# Tuning a nanobody against an ester cyclase

The target is an ester cyclase from Actinomycetota, possibly one domain of a larger protein.

Target sequence: MNSVSERNKHKVRLFVEAVWNQGQLELVDELVAADYIGRVGCAHPGIRGPRGVRQFVASRRRTHPGLYIRIEDQIAEEDRVVTRWQATTSESAGRPPGAPPGAVRCCEGISIVRLIAGKQVDSHTQYSDLTSASAGRSPRSYPGTAGRVRGAQPLATHSPEE

Starting nanobody, numbered sequentially along the chain: QVQLQESGGGLVQAGGSLRLSCAASGTTEIINLMGWYRQAPGKEREFVATIFDDGSTLYADSVKGRFTISRDNAKNTVYLQMNSLKPEDTAVYYCAVSLPYRRGLSYWGQGTQVTVSS

A model of the two together, with the target as the first chain:
Amino acid sequence: MNSVSERNKHKVRLFVEAVWNQGQLELVDELVAADYIGRVGCAHPGIRGPRGVRQFVASRRRTHPGLYIRIEDQIAEEDRVVTRWQATTSESAGRPPGAPPGAVRCCEGISIVRLIAGKQVDSHTQYSDLTSASAGRSPRSYPGTAGRVRGAQPLATHSPEE
Amino acid sequence: QVQLQESGGGLVQAGGSLRLSCAASGTTEIINLMGWYRQAPGKEREFVATIFDDGSTLYADSVKGRFTISRDNAKNTVYLQMNSLKPEDTAVYYCAVSLPYRRGLSYWGQGTQVTVSS
Repeated sequence: MNSVSERNKHKVRLFVEAVWNQGQLELVDELVAADYIGRVGCAHPGIRGPRGVRQFVASRRRTHPGLYIRIEDQIAEEDRVVTRWQATTSESAGRPPGAPPGAVRCCEGISIVRLIAGKQVDSHTQYSDLTSASAGRSPRSYPGTAGRVRGAQPLATHSPEE
Repeated sequence: QVQLQESGGGLVQAGGSLRLSCAASGTTEIINLMGWYRQAPGKEREFVATIFDDGSTLYADSVKGRFTISRDNAKNTVYLQMNSLKPEDTAVYYCAVSLPYRRGLSYWGQGTQVTVSS
């Protein structure tokens, strides 16, 4: 790893692949700072610390069987990593007609993560919710075309449950 | 189905070296992450090192400068060269791999014991 920016990109990739896609929650303490705050959109409270991240990831994986996050692009500069991603679920929603084998769409988004000393300290995520319930809104477009629920950063809610 | 075969653990004196190997079989897909974790008695499993499909690496702070991870893509094998071993490195070491587009827990090896004596 040659630069801080390149190292930070790889840490975010590891977070997406190992924590979100594979459920390796023990890695969260290595990748997320104790004072971490994650935010999604403008209408929700923050996810706090490694415990909040673990609880959020576990909950989303349980309620969305087959949830998989694909990184579409990453750009990093100084202490920030921007990740464009899509989230799909393969379960009961079925597959869109004409899609490649296994493709299922649910949301896509962009997450901006700040890292200090190789750990995530905050994040902001904007995403398009492509579930059938989100159709019909016209004035604001959601960026991107294919989606996943979340990229490199979890939503902001701390829960004491396991 | 992916199968992992670990080797190279053992007993070594402090300051010594060991090289762990983990061969993955049962897939022709590109393995995007290959890594090592460890678990000492009475402790939670912790991250040691990972290597990406593009050759870039990440290490836990406790092993930086002493351990080197590498991979041989032709053999689907990840290696962990452990130098300057300390008693604190005593643990069962687990290999883990991830494939793109596969949901679930990482594929894990059964573990190999590394014991570092004073």

The structures and binding effects described here all come from prediction, and none has been measured.

## The CDR3 loop

The first mutant makes two changes in the binder's CDR3 loop, G104I and S106N. The starting design has no reliably predicted position on the target, so neither original residue has contacts to describe. The model suggests that the pair leaves affinity for the target lower than before.

The mutant cannot be placed reliably either. Replacing glycine with a branched side chain may restrict the loop, but no contacts support that explanation, and the two effects cannot be separated. The starting design remains the current lead.

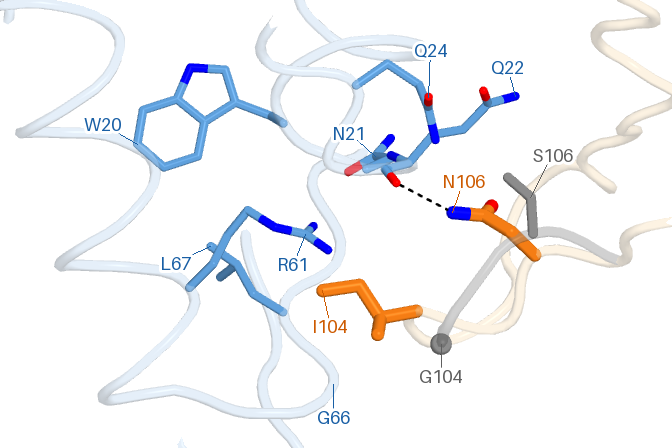
G104I and S106N near target W20, N21, Q22 and Q24, with the old binder laid onto the new pose, old side chains in gray, new ones in orange and target residues in blue. In every panel, a dashed line is a polar contact in that particular model; the description keeps to bonds found in a majority of the models.

S106Y alone replaces the same small serine, which has no established partner, with a large aromatic ring. Owing to this mutation, the complex is predicted to weaken. The binding geometry is still uncertain, leaving the cause open, and the lead keeps its serine.

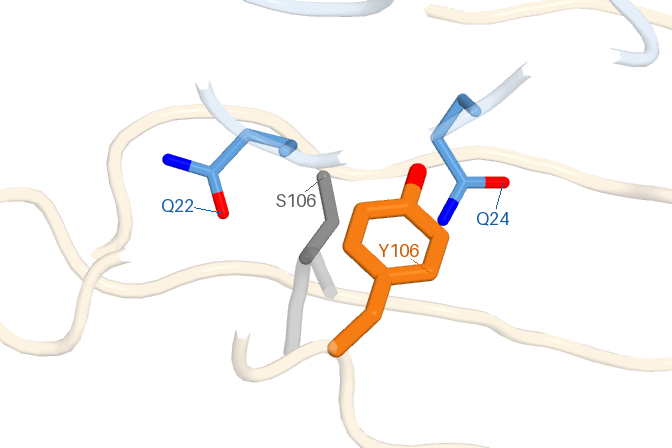
S106Y, shown with target Q22 and Q24.

The next mutant combines P100I and L105Y, removing a proline's backbone constraint and exchanging a leucine for an aromatic residue. Neither of these CDR3 positions has trustworthy contacts in the lead. After the two mutations, the binder is expected to bind more loosely. Again there is no dependable complex to explain why, and both are dropped.

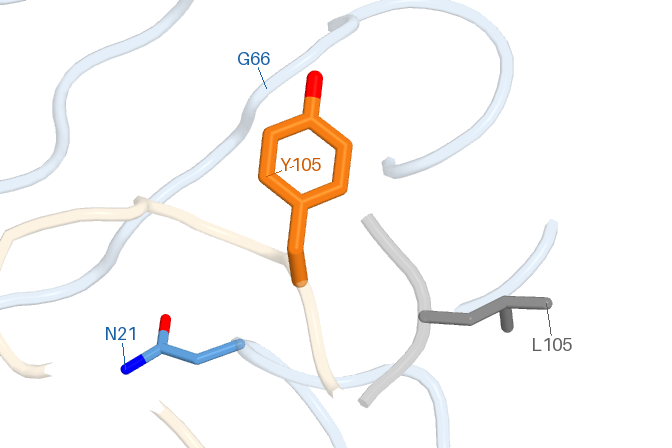
L105Y near target N21 and G66, with the old binder overlaid on the new pose.

## CDR2 and the target's helices

In the binder's CDR2, L58F swaps a leucine with no assignable contacts for a larger, flatter hydrophobic side chain. The model suggests that this lowers affinity. With the nanobody's placement still unresolved, the loss cannot be traced to any particular clash, and L58 stays.

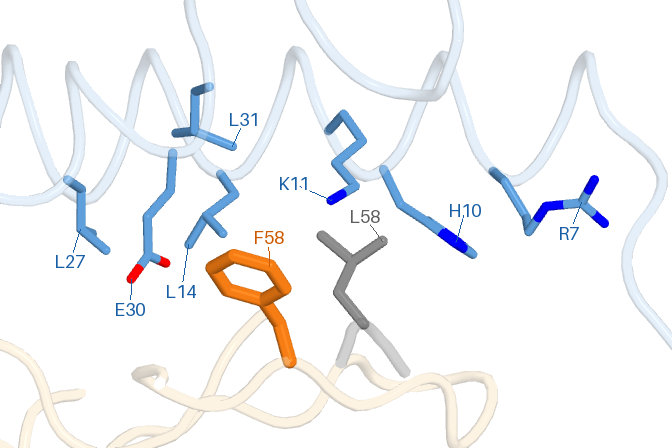
L58F among target K11, L14, L27, E30 and L31.

F52L makes the opposite exchange in the same loop, from phenylalanine to leucine. What the original ring touches is likewise unknown. Owing to F52L, the modelled complex strengthens greatly, and this mutant becomes the current lead.

The nanobody now has a well-defined position, with L52 resting against R13, L14 and E17 on a target helix. Arginine and glutamate have charged tips, but their carbon stems can join a leucine to form a small nonpolar surface. Leucine probably fits that surface where the broader, rigid ring could not.

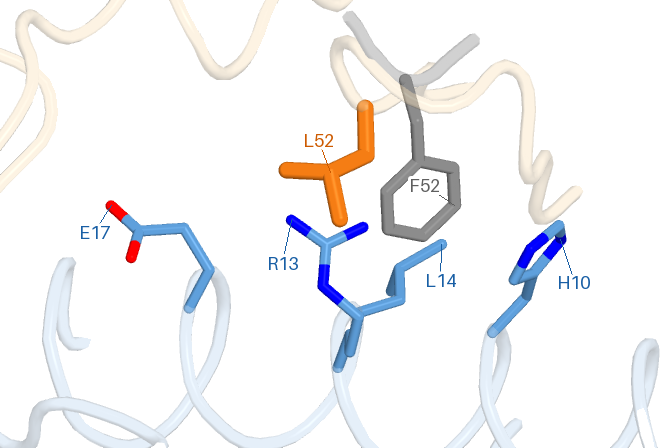
F52L beside target H10, R13, L14 and E17.

L52I changes the shape of this side chain while keeping its size and hydrophobicity. In the lead, the leucine reaches target R13, L14 and E17. After L52I, the binder is predicted to bind more loosely.

Isoleucine retains R13 and L14 but loses E17. Elsewhere, binder L33 meets target Q24 and binder Y37 meets target E26, without making up the difference. Isoleucine branches closer to the backbone, so the likely lesson is that this spot selects for shape as well as hydrophobicity. L52 is kept.

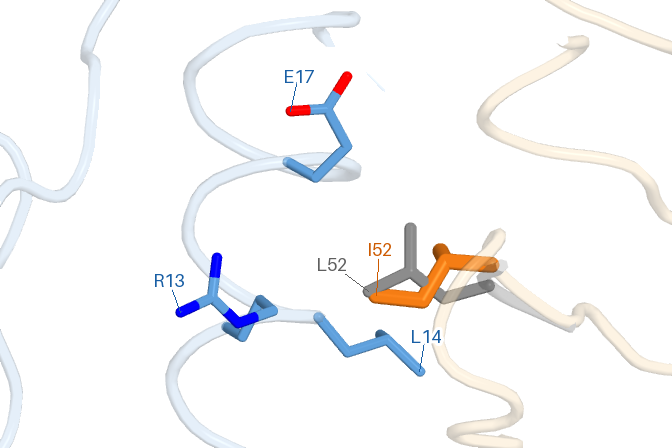
L52I with target R13, L14 and E17.

S56K puts a long, positively charged side chain where a small CDR2 serine lies against target H10. The model suggests that this leaves affinity far lower than before.

The nanobody no longer has a reliable placement at all. Lysine may be too large for the space beside H10, or its charge may be unwelcome near a helix that carries K11 and R13. The lead retains S56.

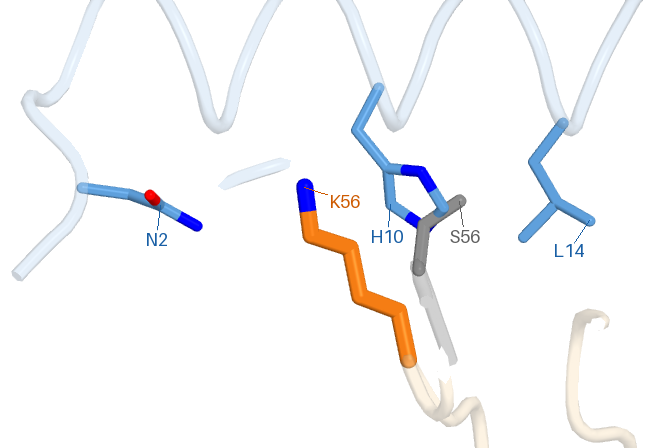
S56K, shown with target N2, H10 and L14.

At the start of CDR2, T50I replaces a threonine that only grazes target L14 and L27. Owing to this mutation, the complex is expected to strengthen, and T50I joins F52L in the current lead.

I50 sits properly against target L14. Trading a hydroxyl for extra hydrocarbon plausibly covers that leucine better. The surrounding interface also adjusts: binder Y37 meets target Q24, and binder S98 and Y101 form hydrogen bonds to target Q22 and R70, respectively, while binder L33 leaves Q22. Some of the gain may come from these shifts.

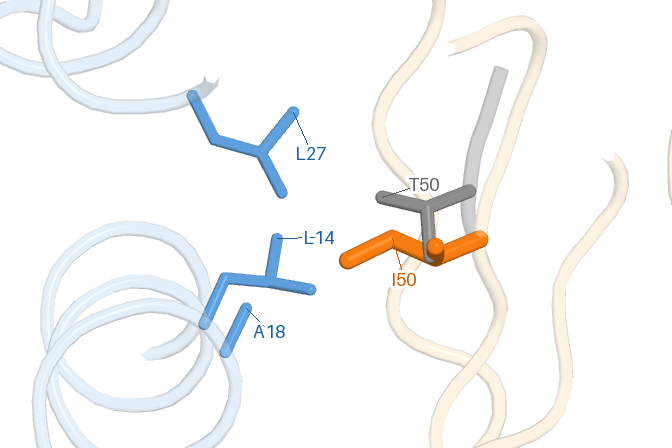
T50I near target L14, A18 and L27.

T57M also gives a CDR2 threonine a larger, nonpolar replacement, and this threonine too only brushes target L14. After T57M, the binder is expected to bind about as before.

Methionine makes just glancing contact with target K11 and L14, and the hydrogen bond from binder Y101 to target R70 disappears. Position 57 seems poorly placed to bury a side chain, so extra length earns little. The lead keeps T57.

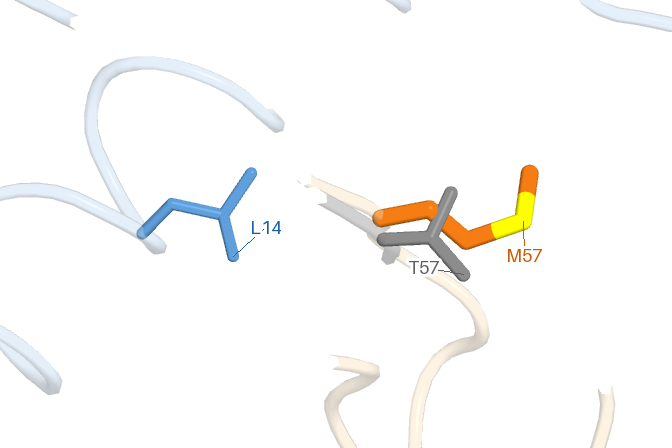
T57M beside target L14.

L58E introduces a negative charge where the binder's leucine lies against target L14, E30 and L31. The model suggests that affinity falls as a result.

The glutamate forms a salt bridge with target K11 and still touches L14, E30 and L31, now along with L27. However, it also brings its charge close to that of E30. Binder F47 gains contact with target E26, while binder S56 loses target L14 and Y101 loses its hydrogen bond to R70. Repulsion and the cost of putting a carboxylate among leucines probably outweigh the salt bridge. L58 stays.

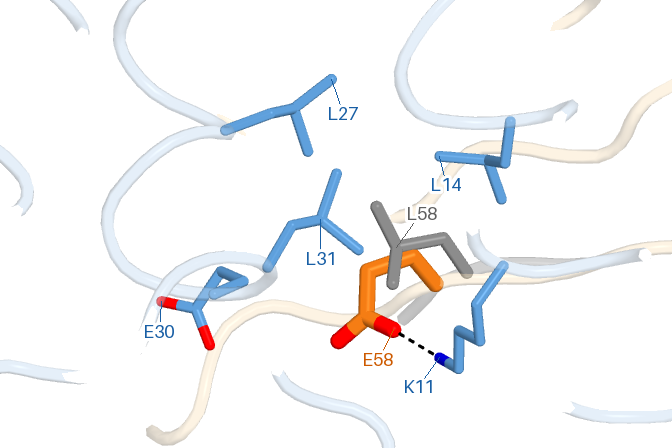
L58E among target K11, L14, L27, E30 and L31.

D54S removes a negative charge from CDR2, at an aspartate that forms a salt bridge with target R13. Owing to this mutation, the predicted complex weakens sharply.

Serine finds no lasting partner on the target. Binder L52 also loses R13, and binder Y37 and Y101 no longer rest against target Q24 and R70, although Y101 gains a hydrogen bond to the backbone of target G98. The aspartate may therefore both attract R13 and hold it where L52 can lean on it. D54 is retained.

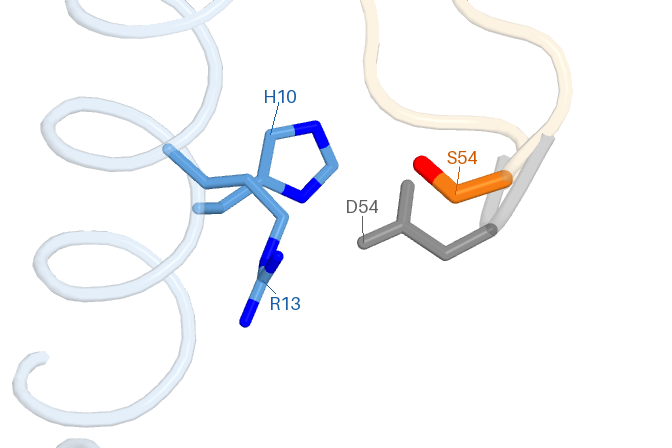
D54S with target H10 and R13.

## CDR1, CDR3 and their CDR2 neighbors

Y101G strips the side chain from a CDR3 tyrosine. In the lead, this residue lies against target Y68 and R70, hydrogen bonds to R70 and makes a backbone hydrogen bond with Y68. After Y101G, the binder is predicted to bind much as it did.

Glycine gives up the side-chain contacts but preserves the backbone bond to Y68, which sits in a target strand. The main chain may be what matters most here, with the ring contributing less than its contacts imply. With no clear gain, Y101 stays in the lead.

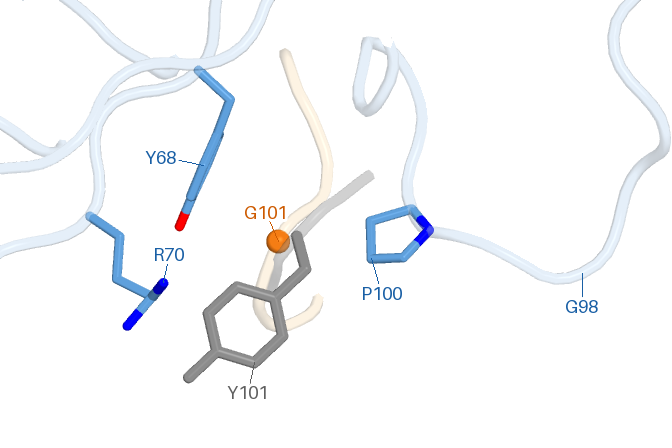
Y101G near target Y68, R70, G98 and P100.

The next mutant pairs N32L in CDR1 with G104K in CDR3. The asparagine hydrogen bonds to target E17, while the glycine has no persistent contact. The model suggests that together they leave affinity higher than before, and both enter the current lead.

L32 now rests against E17, and K104 lightly brushes target N21 and Q22. In CDR2, D54 gains contact with target H10 and T57 makes a backbone hydrogen bond with target K11. Binder S56 loses target L14, and the bond from binder Y101 to target R70 goes too. Better seating along the helix could explain the gain, but neither mutation can be credited alone.

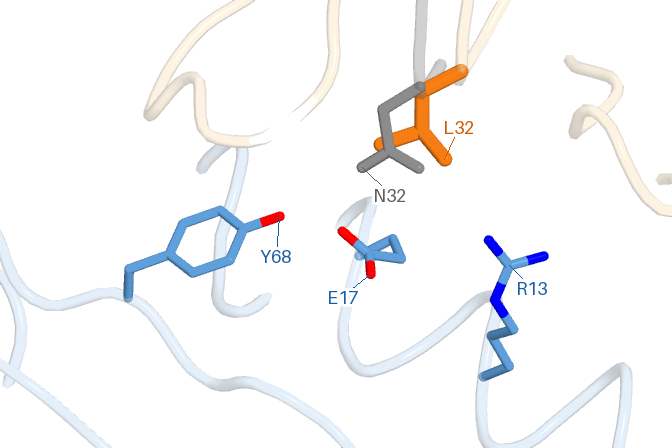
N32L, shown with target R13, E17 and Y68.

D53S is then combined with Y101G. In the lead, CDR2's D53 forms a salt bridge with target R13, and Y101 holds target Y68 through side-chain contact and a backbone hydrogen bond. Owing to the pair, the complex is predicted to weaken.

S53 makes no stable contact, and G101 only skims Y68, without the backbone bond. Binder L52 loses target R13, and binder D54 loses target H10. Since Y101G alone was tolerated, suspicion falls on the missing salt bridge. That comparison used an earlier lead, however, so the glycine may share the cost here. Neither mutation is kept.

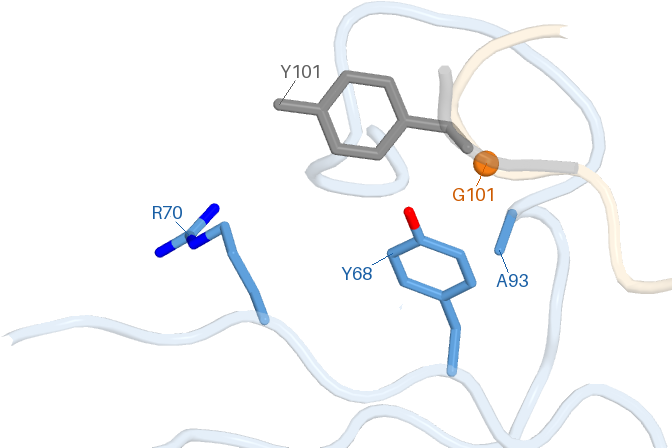
Y101G with target Y68, R70 and A93.

S106D places a negative charge in CDR3, at a serine that does not consistently touch the target. After S106D, the binder is predicted to bind tighter, and this mutant becomes the current lead.

The aspartate has no regular partner on the target either, so contacts do not explain the gain. Its charge might influence the loop's shape, perhaps through binder R103 and K104, or act at longer range. The uncharged asparagine and tyrosine tried here offered no such charge, though they were tested on the starting design.

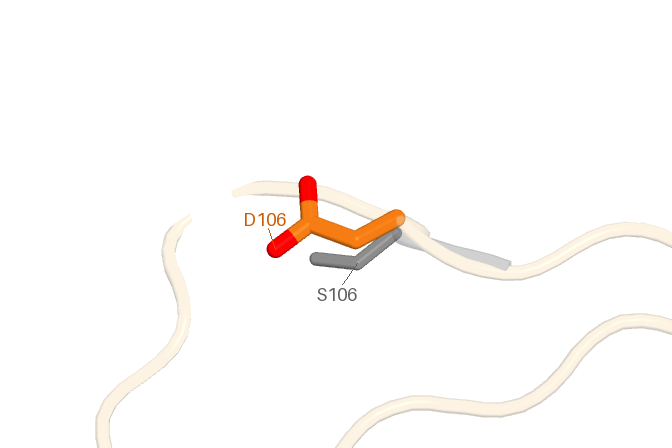
S106D, with no target residue near enough to be drawn.

## Side chains along the helical face

L58V shortens the CDR2 leucine that now touches target L14, L27, E30 and L31. The model suggests that this leaves affinity about where it was.

Valine keeps L14, E30 and L31 but lets go of L27, and binder I50 shifts from L14 to L27. Binder F47 also meets target E30, and binder D61 forms a backbone hydrogen bond with it. The neighbors appear able to compensate for a smaller nonpolar residue, in contrast to the charged glutamate. The lead keeps L58.

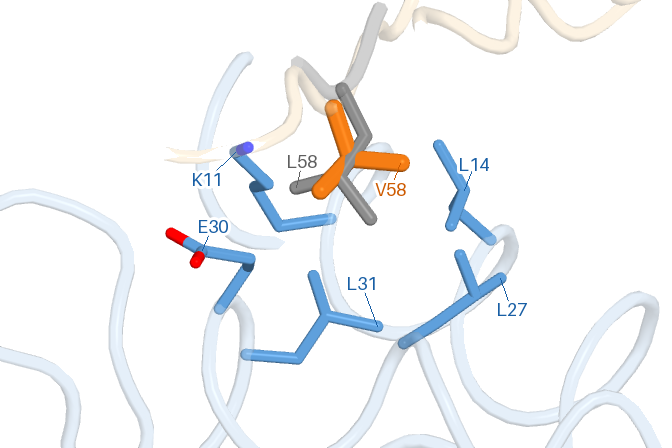
L58V among target K11, L14, L27, E30 and L31.

In CDR1, L32F puts an aromatic ring in place of the leucine lying against target E17. Owing to this mutation, the computed complex weakens.

Despite its size, phenylalanine makes only marginal contact with E17, and binder D54 loses target H10. The ring probably cannot settle into the leucine's space and may nudge CDR2 as well. L32 stays.

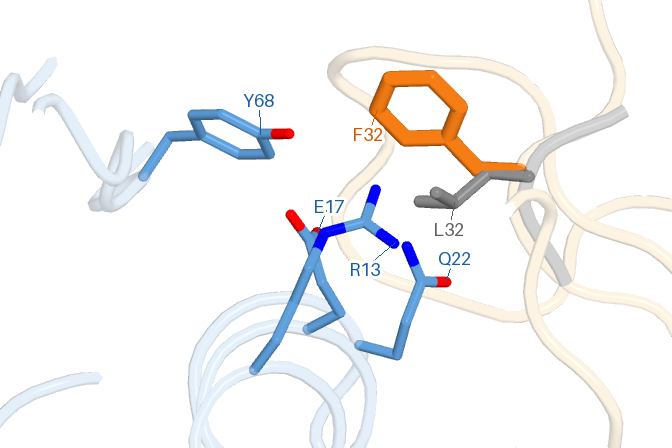
L32F near target R13, E17, Q22 and Y68.

L52W and D54Y together bring large aromatic residues into CDR2. In the lead, L52 rests on target R13 and L14, while D54 touches H10 and forms a salt bridge with R13. After these mutations, the binder is expected to bind far more loosely.

Its position on the target becomes uncertain again. The effects cannot be separated, but each echoes an earlier result: phenylalanine at 52 fared much worse than leucine, and replacing D54 with serine was very costly. Crowding and a lost charge pair are both plausible, and neither mutation is adopted.

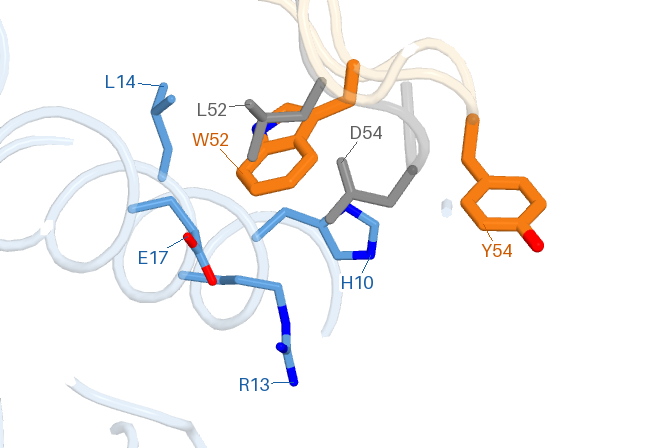
L52W and D54Y beside target H10, R13, L14 and E17.

## What this target wants from a binder

The best design overall carries N32L, T50I, F52L, G104K and S106D. It has a confidently modelled interface and is predicted to bind far better than the starting nanobody.

Final sequence: QVQLQESGGGLVQAGGSLRLSCAASGTTEIILLMGWYRQAPGKEREFVAIILDDGSTLYADSVKGRFTISRDNAKNTVYLQMNSLKPEDTAVYYCAVSLPYRRKLDYWGQGTQVTVSS

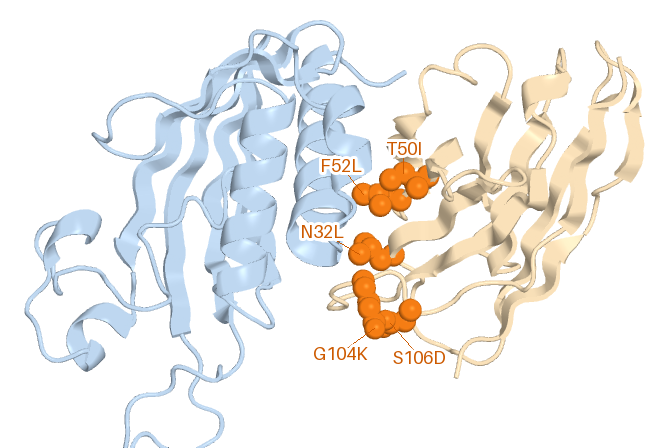
The whole final complex, with the target in pale blue, the binder in pale orange and side chains that differ from the start as orange spheres.

The predictions favor an interface centered on CDR2, with medium-sized aliphatic side chains around target L14. Leucine at binder position 52 is the clearest preference, ahead of both isoleucine and phenylalanine. Isoleucine suits position 50, and either leucine or valine suits position 58. Beside this nonpolar patch, the predictions favor acidic residues facing target R13, with strong evidence for D54 and less direct evidence for D53, and a small serine at 56 against target H10.

Around that center, the favored binder has L32 against target E17, introduced together with K104, and an aspartate at 106 whose benefit remains unexplained. Position 101 appears to depend more on its backbone bond to target Y68 than on its ring. Modelled polar contacts from binder Y37, K64, S98 and R103 to target Q24, E30, Q22 and R61, respectively, extend the interface, though no mutation tests them directly.

The predictions argue against aromatic bulk at binder positions 32 and 52, lysine at 56, a negative charge at 58 beside target E30, and giving up the salt bridges to target R13.